Substitutions in a nanobody against a Bacteroidales HEPN domain-containing protein

The target was a HEPN domain-containing protein from Bacteroidales: MMKTKAIGNLDVAGALINKQEENSCTASIHCSYYAVLQYMKYTLAHTDKEPLTYEEQDEQSKGKSSHEYIIVQIKQRIDRPKAAQEFVQTLRELKDMRIDADYSSRQFTVEESLECKQQAEGLIAKLKTYFGNL

The starting nanobody, numbered sequentially along the chain, was: QVQLQESGGGLVQAGGSLRLSCTTSGFTVSDASLSWFRQAPGEEREFVGKIYRSGSLIRYADSVKGRFTISRDNAKNTFYLQMNSLKTEDTAVYYCAAFDLDSRKQYWGQGTQVTVSS

Every structure and every effect on binding described here was computed rather than measured.

The first variant put phenylalanine in place of the binder's Val29 and glutamine in place of Arg53, and predicted binding was far better. In CDR2, Arg53 had formed a salt bridge with target Asp96, whereas glutamine hydrogen-bonded to it and lay against both it and Glu93. The pose shifted, and binder Ser33 and Lys50 also reached Asp96. Position 29, in CDR1, made no lasting contact with either side chain, but may have acted indirectly, so the credit could not be divided. This variant became the incumbent, the design to beat.

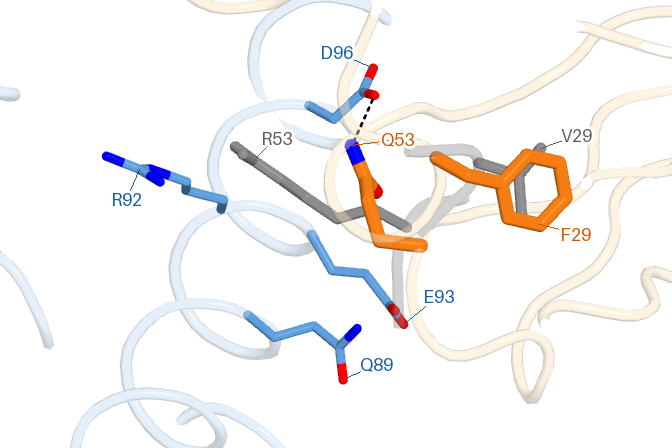
Gln53 and Phe29 (orange) are shown with the old side chains (gray) laid onto the new pose, and target Glu93 and Asp96 (blue). In every panel, a dashed line is a polar contact in that particular model; the text follows the consensus of the predictions, so the two can differ.

With glycine in place of Ser54 and glutamate in place of Asp102, the modelled association was far weaker than the incumbent's. Ser54 had hydrogen-bonded to target Glu93 through both backbone and side chain, while Asp102, in CDR3, had sat near the like-charged target Glu68. No reliable pose emerged, so we can only suspect the lost hydroxyl, the longer acid, or both.

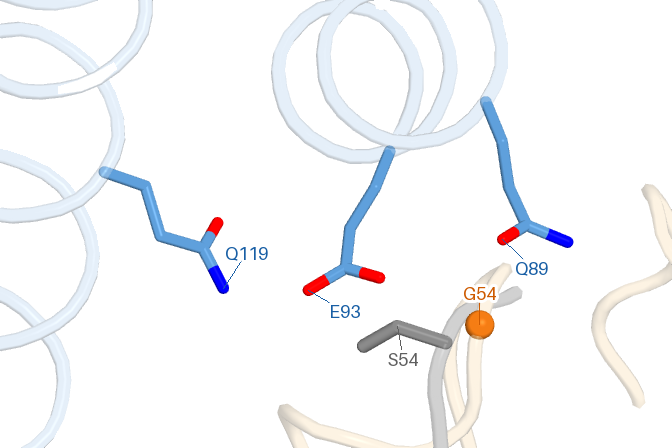
Glycine at 54 is laid onto the earlier pose, with target Gln89, Glu93 and Gln119.

Leucine in place of Tyr52, with arginine back in place of Gln53, produced much weaker predicted binding. The tyrosine had rested against target Glu93, Asp96 and Met97 and hydrogen-bonded to Asp100. Leucine has neither its ring nor its hydroxyl, but the complex could not be modelled with confidence, and the arginine may have shared the blame.

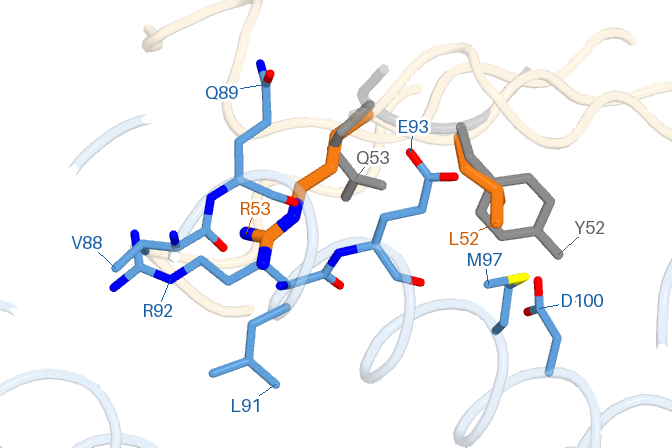
Leu52 and Arg53 are overlaid on the earlier pose, with target Arg92, Glu93, Met97 and Asp100.

Let's talk about aspartate in place of Ser54 and tryptophan in place of Leu101. They hurt predicted binding badly, leaving no dependable pose. Ser54 had bonded to target Glu93, which an aspartate might repel. Leu101, in CDR3, had leaned on target Arg92 and Asp96, where a bulky indole might not fit.

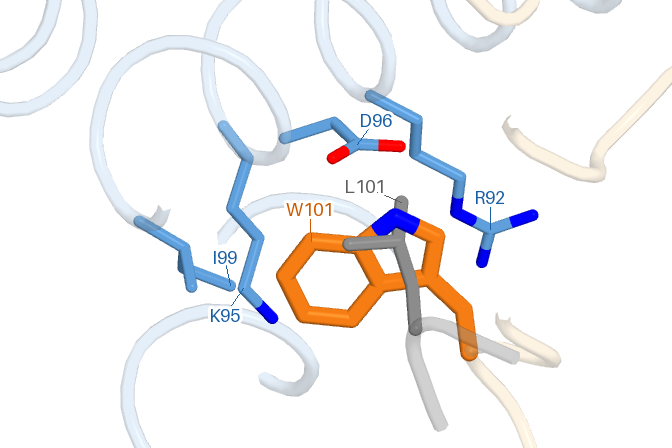
Tryptophan at 101 is set on the earlier pose, with target Arg92, Lys95, Asp96 and Ile99.

When leucine in place of Tyr52 and glycine in place of Ser54 were introduced together, computed binding declined steeply. The pair removed the hydroxyls that had bonded to target Asp100 and Glu93, a plausible cost on so acidic a surface, although there was no trustworthy structure in which to check it.

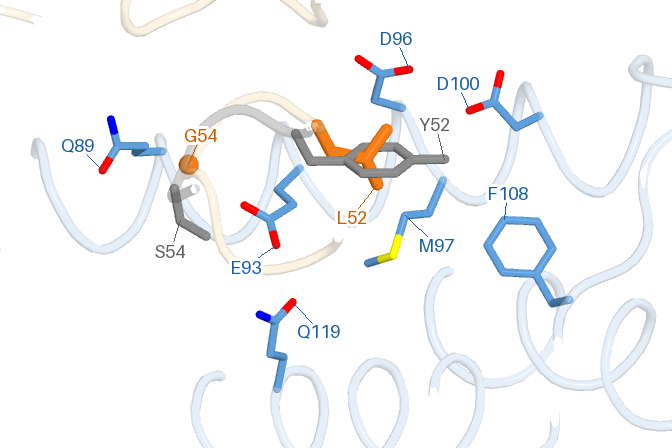
Leu52 and Gly54 are superimposed on the earlier pose, with target Glu93, Asp96, Met97 and Asp100.

Incorporating glycine in place of Ser56 and tryptophan in place of Leu57 reduced predicted affinity. In CDR2, Ser56 had only grazed target Glu93 and Gln119, and glycine made no regular contact. Tryptophan kept leucine's contacts with target Met97 and Glu112 and added Glu115, but binder Arg59 came away from target Phe108. Perhaps the large ring disturbed its neighbour, or glycine loosened the loop.

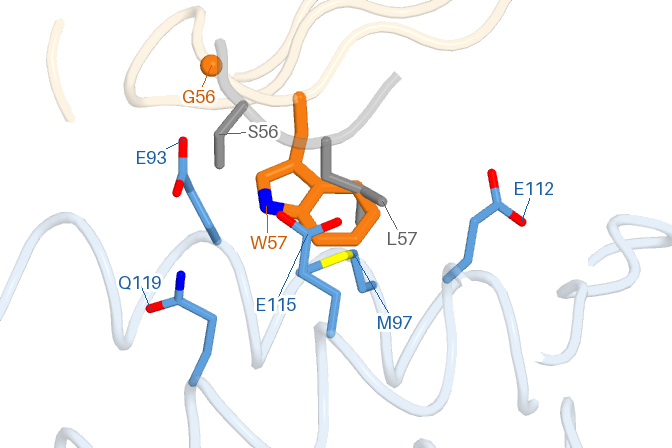
Trp57 and Gly56 appear with target Met97, Glu112, Glu115 and Gln119.

With valine in place of Tyr52 and glutamate in place of Gly55, binding was expected to be far poorer. The pose was uncertain, but valine seemed too short to reach target Asp100 as tyrosine had. Gly55 had also been brushing target Glu93, probably an awkward spot for another negative charge.

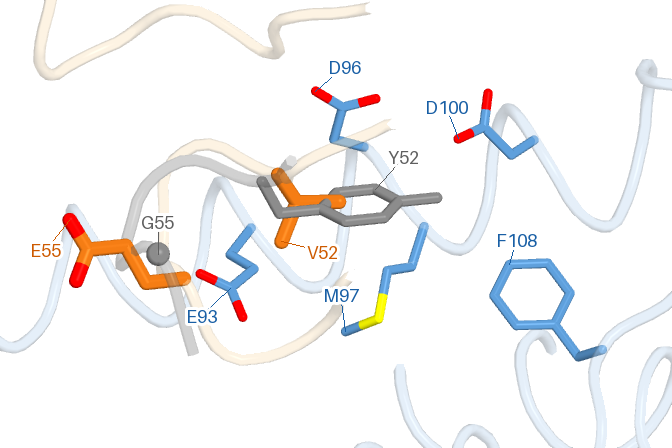
Val52 and Glu55 are laid onto the earlier pose, with target Glu93, Asp96, Met97 and Asp100.

In the variant with leucine in place of Gln53, the predicted hold on the target was weaker than the incumbent's. Glutamine had nestled against target Glu93 and Asp96 and hydrogen-bonded to the latter, while leucine lay against target Arg92 instead. Because this substitution came alone and the two side chains are similar in size, it suggested that the polar amide mattered.

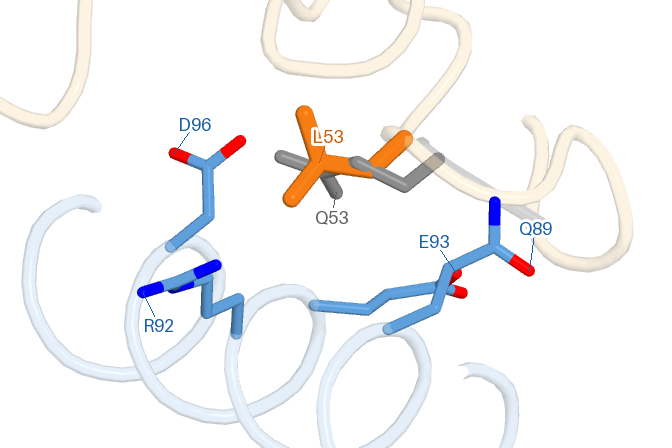
Leucine at 53 is shown with target Gln89, Arg92, Glu93 and Asp96.

What asparagine in place of Ser33 and aspartate in place of Gln53 produced was far weaker computed binding. Both original residues, one in CDR1 and one in CDR2, had hydrogen-bonded to target Asp96. With no credible pose to inspect, a reasonable inference was that aspartate set a negative charge where that carboxylate needed a donor, though asparagine may also have crowded the site.

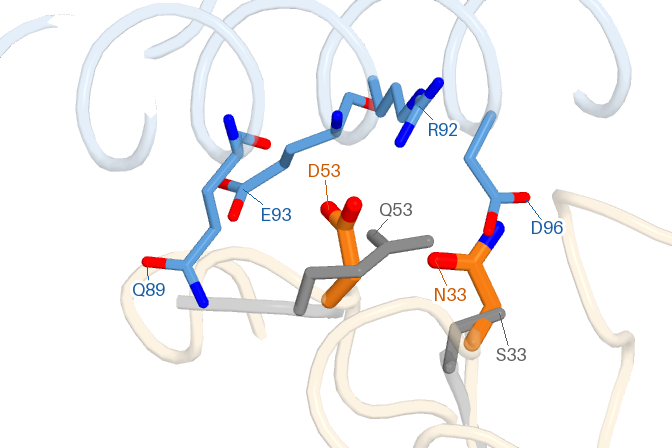
Asp53 and Asn33 are overlaid on the earlier pose, with target Arg92, Glu93 and Asp96.

Now consider isoleucine in place of Leu57. It helped predicted binding. Leucine had touched target Met97 and Glu112, and isoleucine kept Met97 while trading Glu112 for Glu115 and Gln119, further along the same helix. Moving the branch closer to the backbone apparently improved the fit without adding bulk. This variant became the incumbent, carrying Phe29, Gln53 and Ile57.

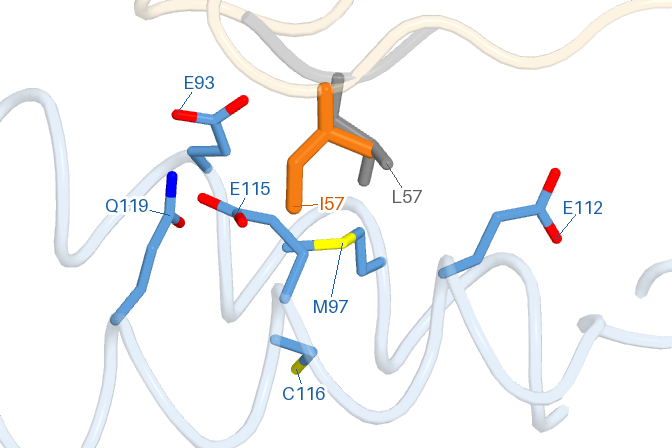
Isoleucine at 57 is shown with target Met97, Glu112, Glu115 and Gln119.

When asparagine went in place of Asp31 and threonine in place of Asp102, modelled binding fell sharply. Asp31, in CDR1, had made a salt bridge with target Arg92, which the neutral asparagine scarcely reached. Position 102 had no persistent contact before or after. The lost bridge may have contributed, as might an effect of threonine on the shape of CDR3, but the contacts did not fully explain so large a drop.

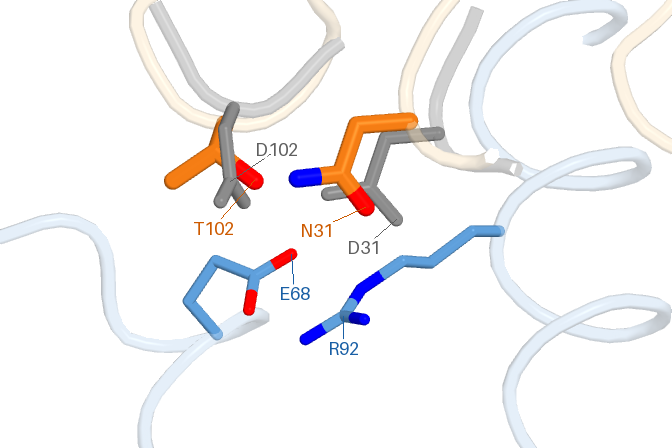
Asn31 and Thr102 appear with target Glu68 and Arg92.

Incorporating glutamine in place of Asp31 and asparagine in place of Arg59 left predicted affinity about the same, and the incumbent stayed. The bridge to target Arg92 disappeared again, so it was evidently not indispensable. In CDR2, Arg59 had lain against target Phe108 and paired with Glu112. Asparagine hydrogen-bonded to target Arg106 and Glu112 instead and kept a bond to the Gln107 backbone, while binder Tyr52 picked up Phe108. Gains and losses may have cancelled.

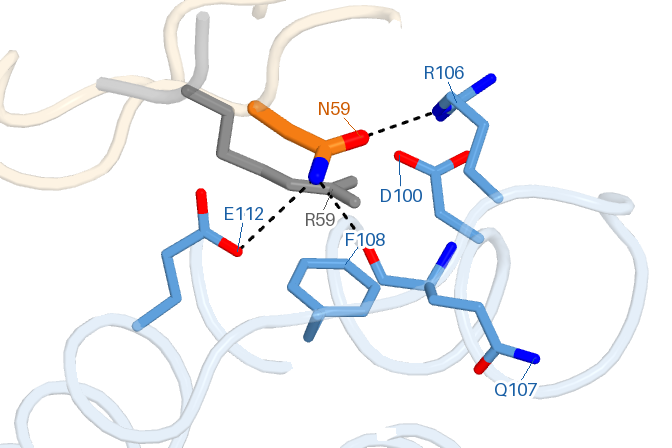
Asparagine at 59 is shown with target Arg106, Gln107, Phe108 and Glu112.

With tyrosine in place of Gly55, binding was expected to be far poorer, and no convincing pose was found. Glycine had made only glancing contact with target Glu93, so there was little direct interaction to lose. More likely this part of CDR2 lacked room for a ring, or needed a backbone shape that glycine adopts most easily.

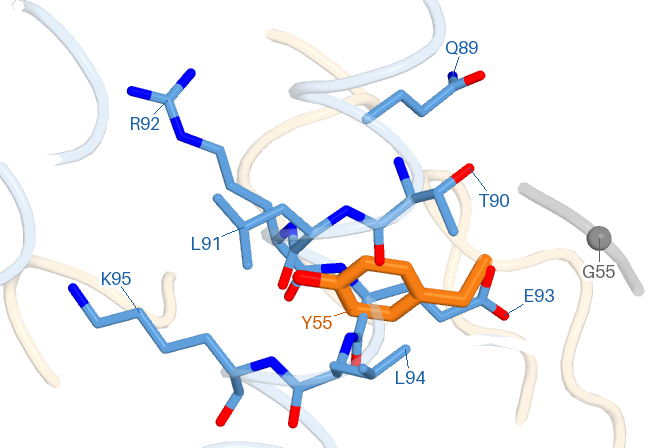
Tyrosine at 55 is set on the earlier pose, with the target stretch from Gln89 to Lys95.

In the variant with asparagine in place of Tyr52 and proline in place of Arg59, the computed interaction was far weaker than the incumbent's. Tyrosine had covered the target helix from Glu93 to Asp100, and arginine had held target Gln107, Phe108 and Glu112. The new contacts could not be established, but both patches probably suffered, and proline may have distorted the backbone too.

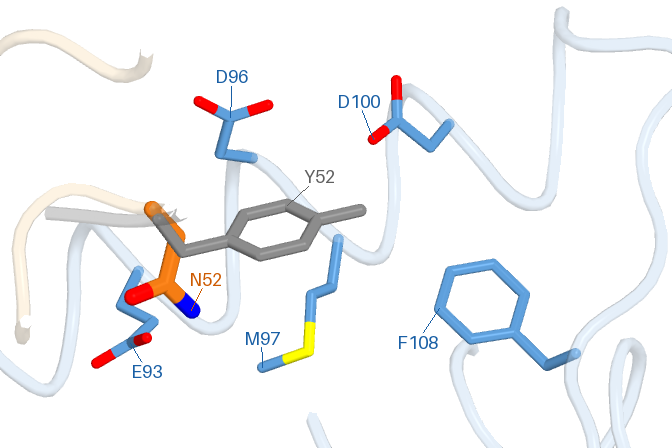
Asparagine at 52 is superimposed on the earlier pose, with target Glu93, Asp96, Met97 and Asp100.

Lysine in place of Tyr52, on its own, produced much weaker predicted binding and no reliable pose. You might expect a positive charge to suit target Glu93, Asp96 and Asp100. Yet every variant lacking this tyrosine had fared badly, which suggested that the site needed a flat ring against the helix and Met97, with a hydroxyl held toward Asp100.

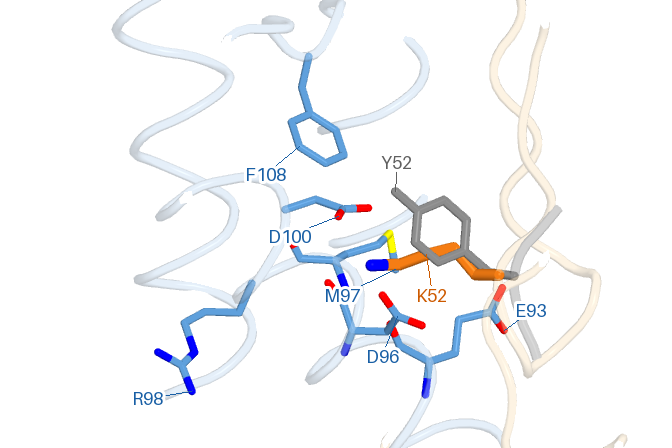
Lysine at 52 is laid onto the earlier pose, with target Glu93, Asp96, Met97 and Asp100.

Let's turn to valine in place of Leu101 and serine in place of Asp102. They helped predicted binding, and both were kept. Valine met the same target residues as leucine had, Arg92, Lys95 and Asp96. Serine lightly touched target Glu68 and Arg92, where aspartate had made no stable contact, and binder Gln53 gained a backbone hydrogen bond to target Glu93. A more compact side chain or less negative charge near Glu68 could have been responsible, but neither substitution was tested alone.

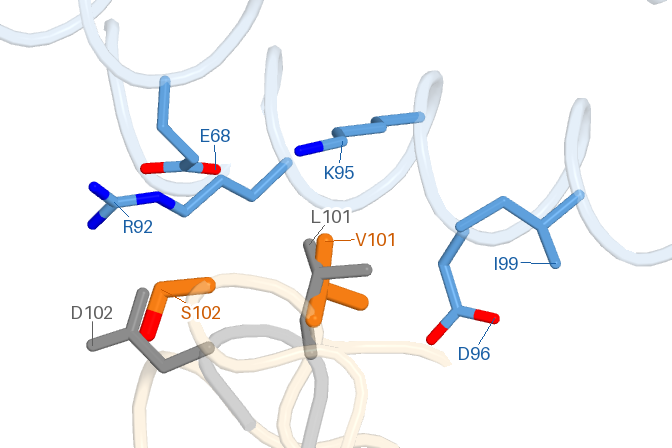
Val101 and Ser102 appear with target Glu68, Arg92, Lys95 and Asp96.

That variant was the best overall, with predicted binding far better than the start's. It carried Phe29, Gln53, Ile57, Val101 and Ser102, and its sequence was: QVQLQESGGGLVQAGGSLRLSCTTSGFTFSDASLSWFRQAPGEEREFVGKIYQSGSIIRYADSVKGRFTISRDNAKNTFYLQMNSLKTEDTAVYYCAAFDVSSRKQYWGQGTQVTVSS

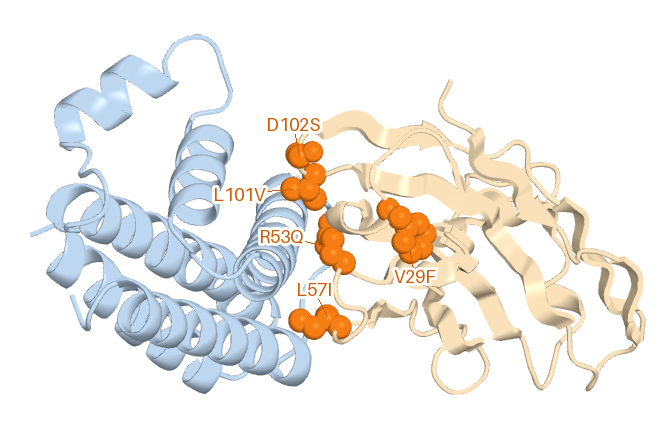
The whole final complex shows the target in pale blue and the binder in pale orange, with side chains that differ from the start as orange spheres.

So what did this target want from a binder? The predictions favored a CDR2 that met the target's acidic helix with shape and hydrogen bonds. That meant tyrosine at binder position 52, glutamine at 53 and, less certainly, serine at 54, with glycine retained at 55. Binder Ser33 and Lys50 supported them, the serine bonding to target Asp96 and the lysine pairing with both Asp96 and Asp100.

Around that core, the predictions favored compact, branched hydrophobic residues: isoleucine at 57 against target Met97, and valine at 101 against target Arg92, Lys95 and Asp96, accompanied by serine at 102. Binder Asp31 and Arg59 supplied salt bridges, although neutral amides were tolerated there as a pair. The predictions argued against replacing Tyr52, even with a complementary charge, and against leucine at 53 or a ring at 55. On the weaker evidence of paired substitutions, they also discouraged tryptophan at 57 or 101, and acidic side chains at 53 to 55, facing the target's Glu93 and Asp96.